Fitting a nanobody to a helix-turn-helix protein

A surface that mixes oily side chains with charged ones poses an awkward chemical problem. A binder gains by covering the nonpolar parts, but pays for any charge it strips of water without supplying a partner. The target here, a helix-turn-helix protein from Alphaproteobacteria (possibly a single domain of it), has such a surface, with aromatic and aliphatic residues set among many acidic and a few basic ones. The binder is a nanobody. All structures and binding effects here are computed by a model rather than measured.

Target sequence: MAEQLDLKPWDATEFLDSEEMISEYLAVAFEEGDAEEIRIALNNVARARGMSDLQKETGLSRSALYKALGEGGNPTLDTLLAIVKALGVKMSVVG

Starting nanobody: EVQLVESGGGLVQPGGSLRLSCAASGFSSIRLDAIGWVRRAPGKGEELVARIILLNGKTYYADSVKGRFTISADISKNTAYLQMNSLRVEDTAVYYCARYNLTSSPDSGNLIWGQGTLVTVSS

Co-folded model of the target and the binder:
Amino acid sequence: MAEQLDLKPWDATEFLDSEEMISEYLAVAFEEGDAEEIRIALNNVARARGMSDLQKETGLSRSALYKALGEGGNPTLDTLLAIVKALGVKMSVVG
Amino acid sequence: EVQLVESGGGLVQPGGSLRLSCAASGFSSIRLDAIGWVRRAPGKGEELVARIILLNGKTYYADSVKGRFTISADISKNTAYLQMNSLRVEDTAVYYCARYNLTSSPDSGNLIWGQGTLVTVSS
Repeated sequence: MAEQLDLKPWDATEFLDSEEMISEYLAVAFEEGDAEEIRIALNNVARARGMSDLQKETGLSRSALYKALGEGGNPTLDTLLAIVKALGVKMSVVG
Repeated sequence: EVQLVESGGGLVQPGGSLRLSCAASGFSSIRLDAIGWVRRAPGKGEELVARIILLNGKTYYADSVKGRFTISADISKNTAYLQMNSLRVEDTAVYYCARYNLTSSPDSGNLIWGQGTLVTVSS
């Protein structure tokens, strides 16, 4: 086929509509994802829950959150841990 | 070399049924995928008909097909299905399977689709 479909973008936040869904989504992203995929997954959850709530819990500006979690972002460990804590997620190592 | 291949289209009378299949290959992981069906009727734009989230099986349907079409997936076969019942002349379209990875950013354009399968509903 020679023609390009003009599809509206699907947005992951449309699917992240319950705590159970968000928890399972992040679990799979951390289990299977590389750093970029994990960053994108965290960004999608942050967007689904609301950036204002994340600002309040982390103390970071909206622009700082966008820089950390947005395209090309590479947050510091401190920033990452603050975001994870604000999302109500605990991290552990199995070894 | 990610590929989606649709099948199951054809000519059917109003009130009839068809089952479309979408076989996927080249994917490394599909647990965080949404799979859907988009149709394009002559002279009209694209319409998202149905989609399913593989993680928890949650489905979405366009109002125009709700109650008549059912989307499903068999993860072990990397295949999604669209069961189309009570078909109407206005369901005539080329049906495209589409896949979206939920760990994509909205801007990345990670939506992919196949070449389509024609469904014609006519007396």

Residues are numbered sequentially along each chain, not by an antibody scheme. In the starting model, the nanobody's three binding loops, CDR1, CDR2 and CDR3, gather around the target's W10, F15 and Y25, while its framework meets the target's L5 and L7. Each mutant is made from the best design so far and compared with it.

The first mutant, L102R in CDR3, scores below the starting design. The leucine lies against the target's A12 and F15, and its backbone hydrogen-bonds to the target's Y25 and N44. With arginine, the model cannot place the binder reliably. A likely reason is that a long, charged side chain suits this nonpolar spot poorly.

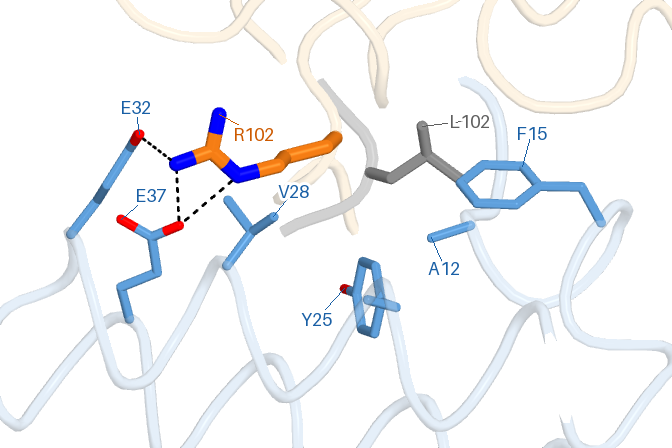
L102R, with the old side chain in gray, the new one in orange, and target residues including A12, F15 and Y25 in blue. The close-ups each come from a single predicted structure, whose polar contacts are dashed; the description keeps to bonds found in a majority of the models.

With L102M, predicted affinity is about the same. Methionine keeps the leucine's contacts and backbone hydrogen bonds, and also leans on the target's Y25. Another flexible, nonpolar side chain seems acceptable here, but it brings no clear gain, so leucine stays.

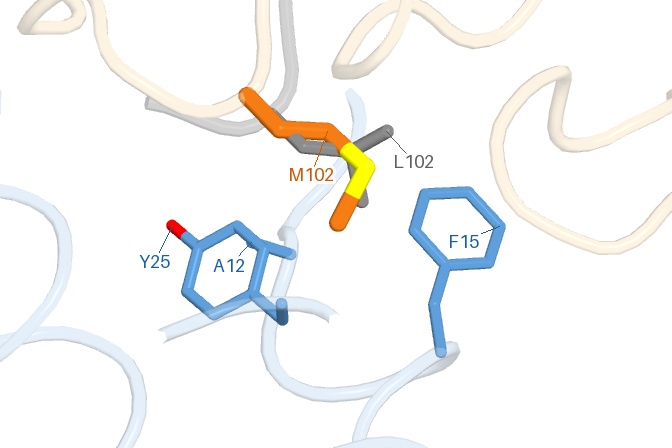
L102M beside the target's A12, F15 and Y25.

Further along CDR3, S105E is computed to be favorable. Serine only grazes the target's I40, whereas glutamate rests against it and forms a salt bridge with the target's R39. The new carboxylate also comes near the target's E36, but the ion pair and added packing appear to outweigh that repulsion. Even an acidic target can offer a local partner for an acid. This mutant becomes the best design so far.

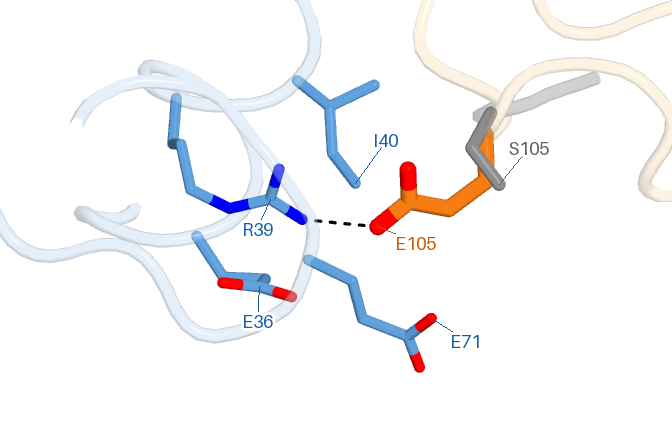
S105E with target residues E36, R39, I40 and E71.

In CDR2, L55Y scores about level with that design. Leucine touches the target's M21, E24, Y25 and V28. Tyrosine covers much the same ground, reaches the target's F15 and hydrogen-bonds to the backbone of its M21. Elsewhere, however, some packing is lost, as is the salt bridge from binder R51 to target E14. The gains and losses may cancel, and leucine is retained.

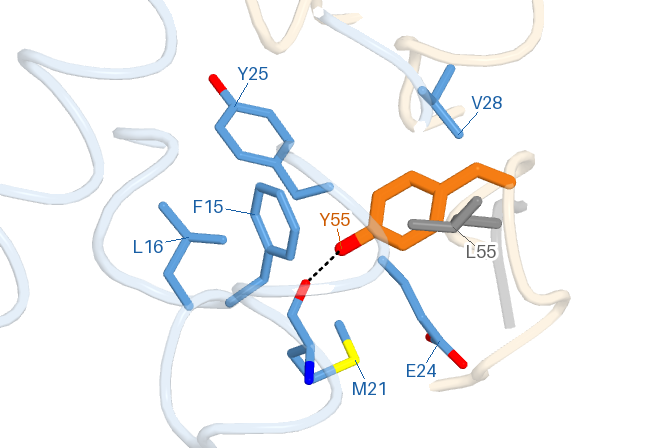
L55Y among target residues including F15, M21, E24 and Y25.

L55K makes the nanobody far less likely to bind, by the model. No dependable arrangement of the complex emerges, so there are no new contacts to inspect. Lysine might seem a natural partner for the target's E24, but the leucine also sits against the target's M21, Y25 and V28. Burying a charge among those residues probably costs more than an ion pair could repay.

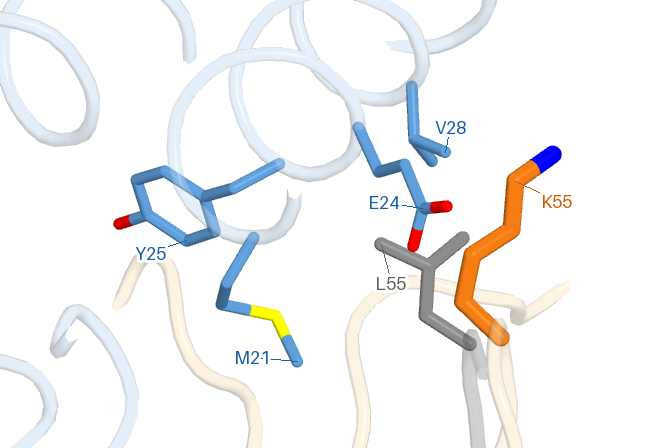
L55K with the target's M21, E24, Y25 and V28.

The CDR3 substitution L111I is computed to be roughly neutral. Leucine lies against the target's W10, while isoleucine, which branches closer to the backbone, only brushes it. That looser contact seems to matter little, and the substitution is not carried forward.

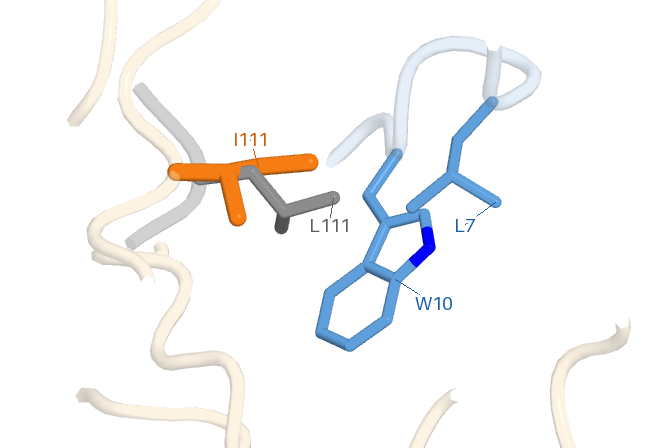
L111I near the target's L7 and W10.

For L102D, predicted affinity is far lower. In the best design so far, the leucine nestles against the target's F15 and Y25, and with aspartate the model finds no convincing way to seat the binder. A short, strongly hydrated carboxylate is a poor companion for aromatic rings. Since both charges fare badly and methionine is tolerated, this position appears to need a nonpolar side chain.

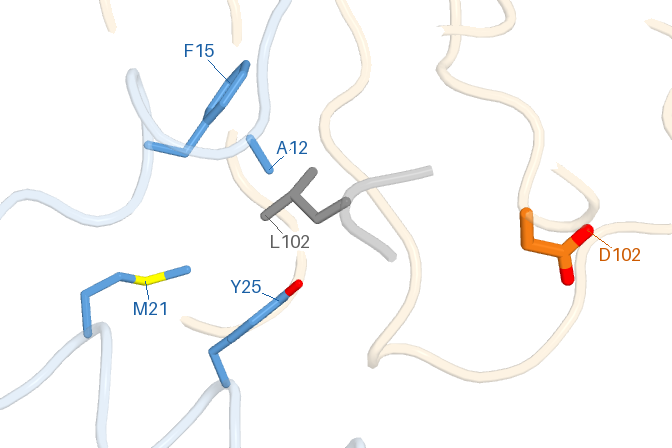
L102D laid onto the earlier design's pose, with target residues A12, F15, M21 and Y25.

With S104W in CDR3, the modelled interface deteriorates. The serine's backbone hydrogen-bonds to the target's N44. Tryptophan loses that bond and, for all its size, makes only glancing contact with the target's I40. The hydrogen bond from binder Y100 to the backbone of target W10 also disappears, along with some packing, which suggests that the bulk shifts how the binder sits.

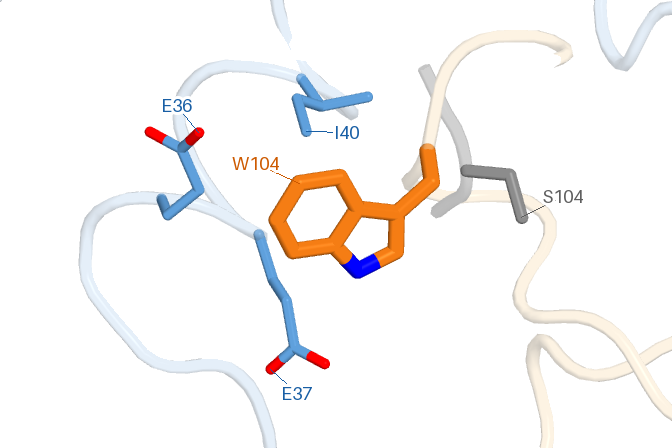
S104W with the target's E36, E37 and I40.

S104M scores below the best design so far. Methionine also gives up the backbone hydrogen bond, and merely skims the target's I40 and N44. A side chain can influence a bond that it does not make itself, and the small serine may let the loop approach in a way that neither larger residue allows. Serine stays.

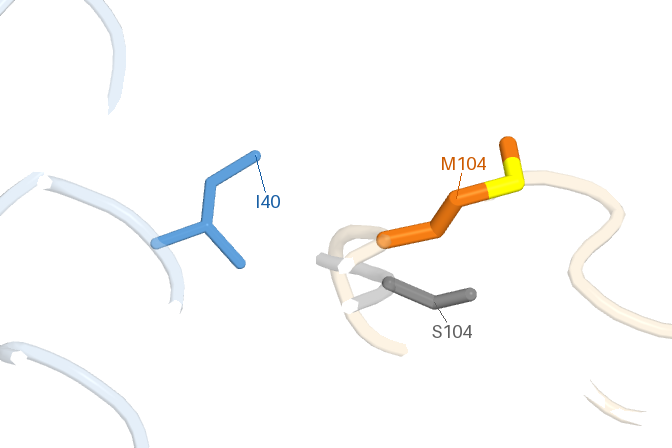
S104M beside the target's I40.

In CDR1, A34V makes the nanobody more likely to bind, by the model. Alanine and valine both contact the target's W10 and F15, and binder Y100 loses its hydrogen bond to the backbone of target W10, so the contacts alone do not explain the gain. Valine's extra methyl groups may fill the space beside the rings more snugly. The best design so far now carries A34V and S105E.

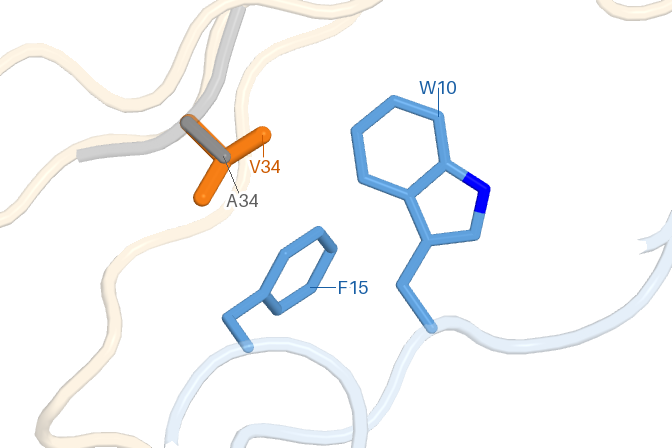
A34V against the target's W10 and F15.

N56W, in CDR2, is computed to be unfavorable. Asparagine touches the target's M21. Tryptophan keeps that contact, adds the target's F15 and L16, and hydrogen-bonds to its E24. Meanwhile, binder R51 loses its contact with target F15, and binder L55 its contact with target M21. The large ring may be crowding out its neighbors, so a residue's own contacts can be a poor guide to the whole interface.

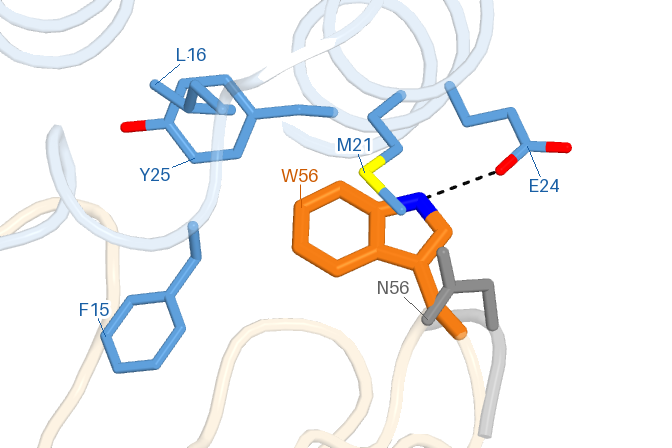
N56W with target residues including F15, L16, M21 and E24.

R31K in CDR1 leaves predicted affinity essentially unchanged. Arginine forms salt bridges with the target's E31 and E32 and rests on its V28, while lysine keeps only the V28 contact. Those ion pairs may contribute little overall, as is common where water competes for the charges. Arginine is kept.

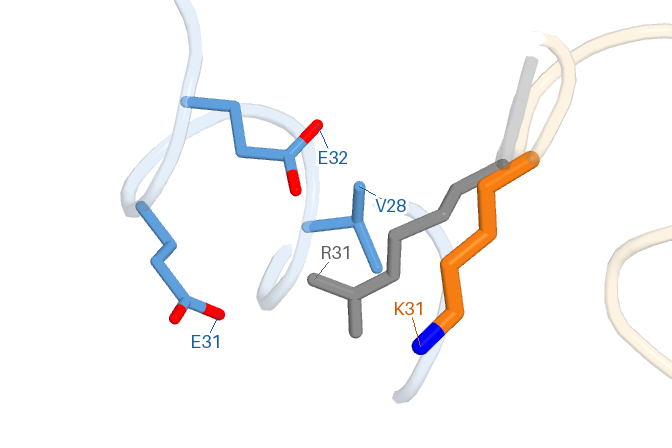
R31K with the target's V28, E31 and E32.

L111I comes up again, now alongside valine at binder position 34, and scores about the same as the best design so far. This time isoleucine keeps the leucine's packing against the target's W10, although binder L48 loses touch with that ring. The model shows no real preference between the isomers, and leucine remains.

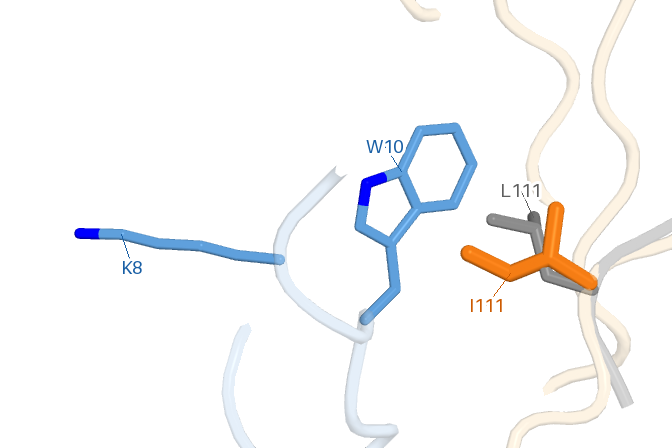
L111I near the target's K8 and W10.

With Y100H in CDR3, the modelled interface deteriorates sharply. Tyrosine stretches across the target's W10, D11, A12 and F15 and hydrogen-bonds to the backbone of A12. The smaller histidine reaches only the target's W10, touching it and bonding to its backbone. The bond from binder S104 to target N44 is lost too, so tyrosine may both cover this patch and help position the loop.

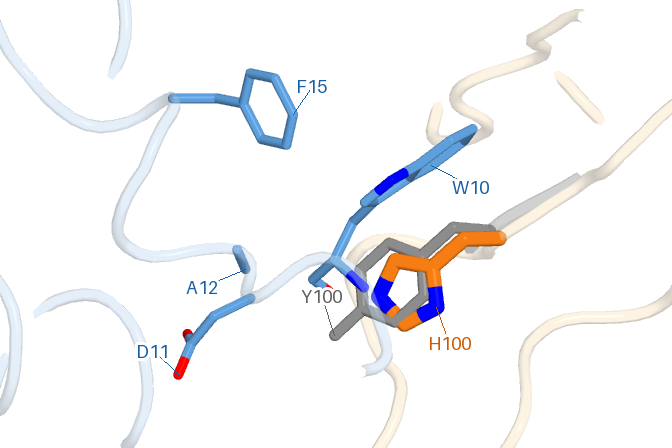
Y100H with target residues W10, D11, A12 and F15.

Predicted affinity is higher for T103L, also in CDR3. Threonine contacts only the target's Y25. Leucine keeps that contact and extends to the target's E37 and A41, although binder L55 slips away from target Y25. The longer, nonpolar side chain plausibly buries helix surface that threonine cannot reach. T103L joins A34V and S105E in the best design so far.

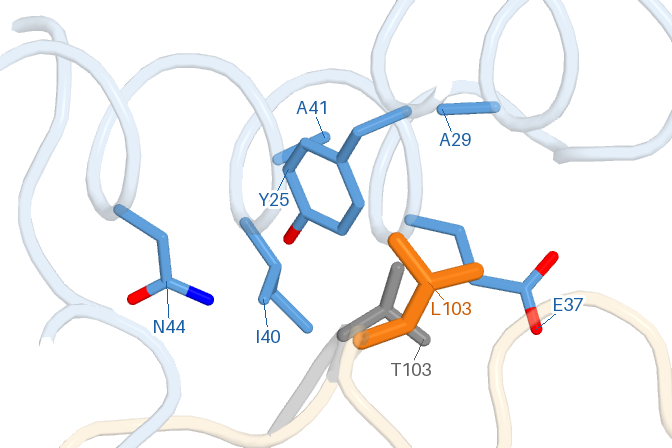
T103L among target residues including Y25, E37 and A41.

Y100W scores below that design. Tryptophan still meets the target's W10, but lies toward its L7 and P9, giving up the tyrosine's contacts with target D11 and A12 and the hydrogen bond to the A12 backbone. The salt bridge between binder R51 and target E14 also goes. With both a smaller and a larger ring disfavored, tyrosine's length and hydroxyl seem particularly well matched to this spot.

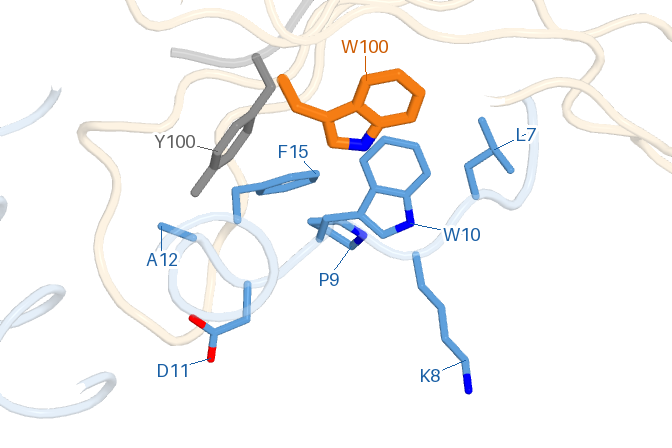
Y100W with target residues including L7, P9, W10 and A12.

The N56L mutant is about as likely to bind as the best design so far, by the model. Asparagine now makes only faint contact with the target's M21 and E24, whereas leucine settles against both and against the target's E20. Binder L55 and K58 gain packing, but binder Y60 and A98 lose their contacts with target F15 and W10, respectively. The trade appears even, and asparagine stays.

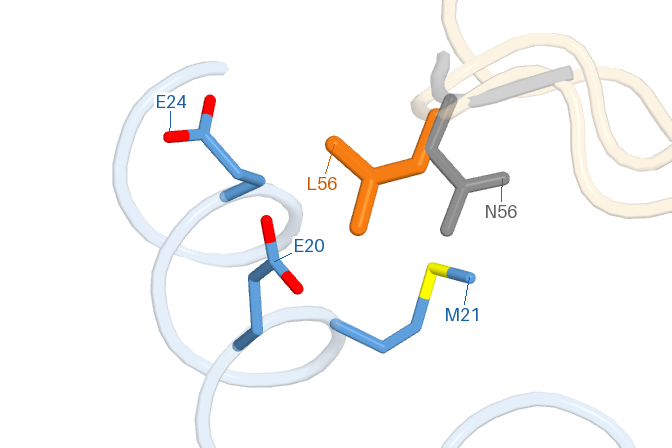
N56L with the target's E20, M21 and E24.

The best design overall combines A34V, T103L and S105E. It scores far above the starting nanobody, and its interface is predicted with confidence.

Final nanobody: EVQLVESGGGLVQPGGSLRLSCAASGFSSIRLDVIGWVRRAPGKGEELVARIILLNGKTYYADSVKGRFTISADISKNTAYLQMNSLRVEDTAVYYCARYNLLSEPDSGNLIWGQGTLVTVSS

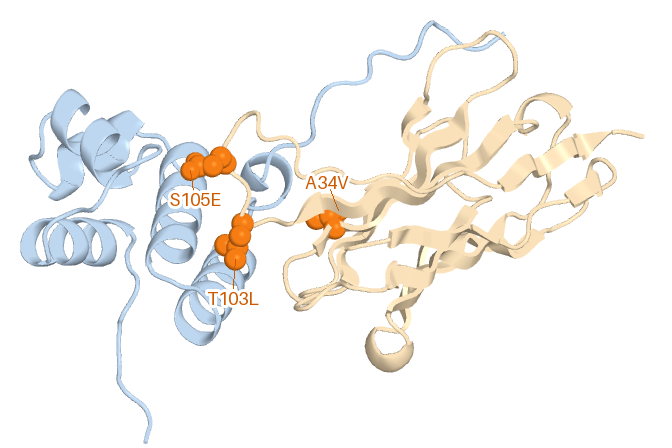
The whole final complex, with the target in pale blue, the binder in pale orange, and the side chains introduced by A34V, T103L and S105E as orange spheres.

For this target, the predictions favor a binder that covers the aromatic W10, F15 and Y25 with closely fitting, largely nonpolar side chains. On the nanobody, that means valine at 34, leucine or methionine at 102, and leucine at 103, reaching toward the target's A41. Binder position 100 does best with tyrosine, bonded to the target's backbone, and position 55 accepts leucine or tyrosine. Serine at 104 preserves a backbone hydrogen bond to the target's N44, while glutamate at 105 finds a partner in the target's R39. Binder positions 31 and 111 tolerate the conservative substitutions tried, and 56 tolerates leucine.

The predictions argue against charge of either sign at binder position 102, lysine at 55, bulky residues at 104, tryptophan at 56, and histidine or tryptophan at 100. They favor added size where it fills a gap or reaches a partner while leaving the surrounding contacts largely in place.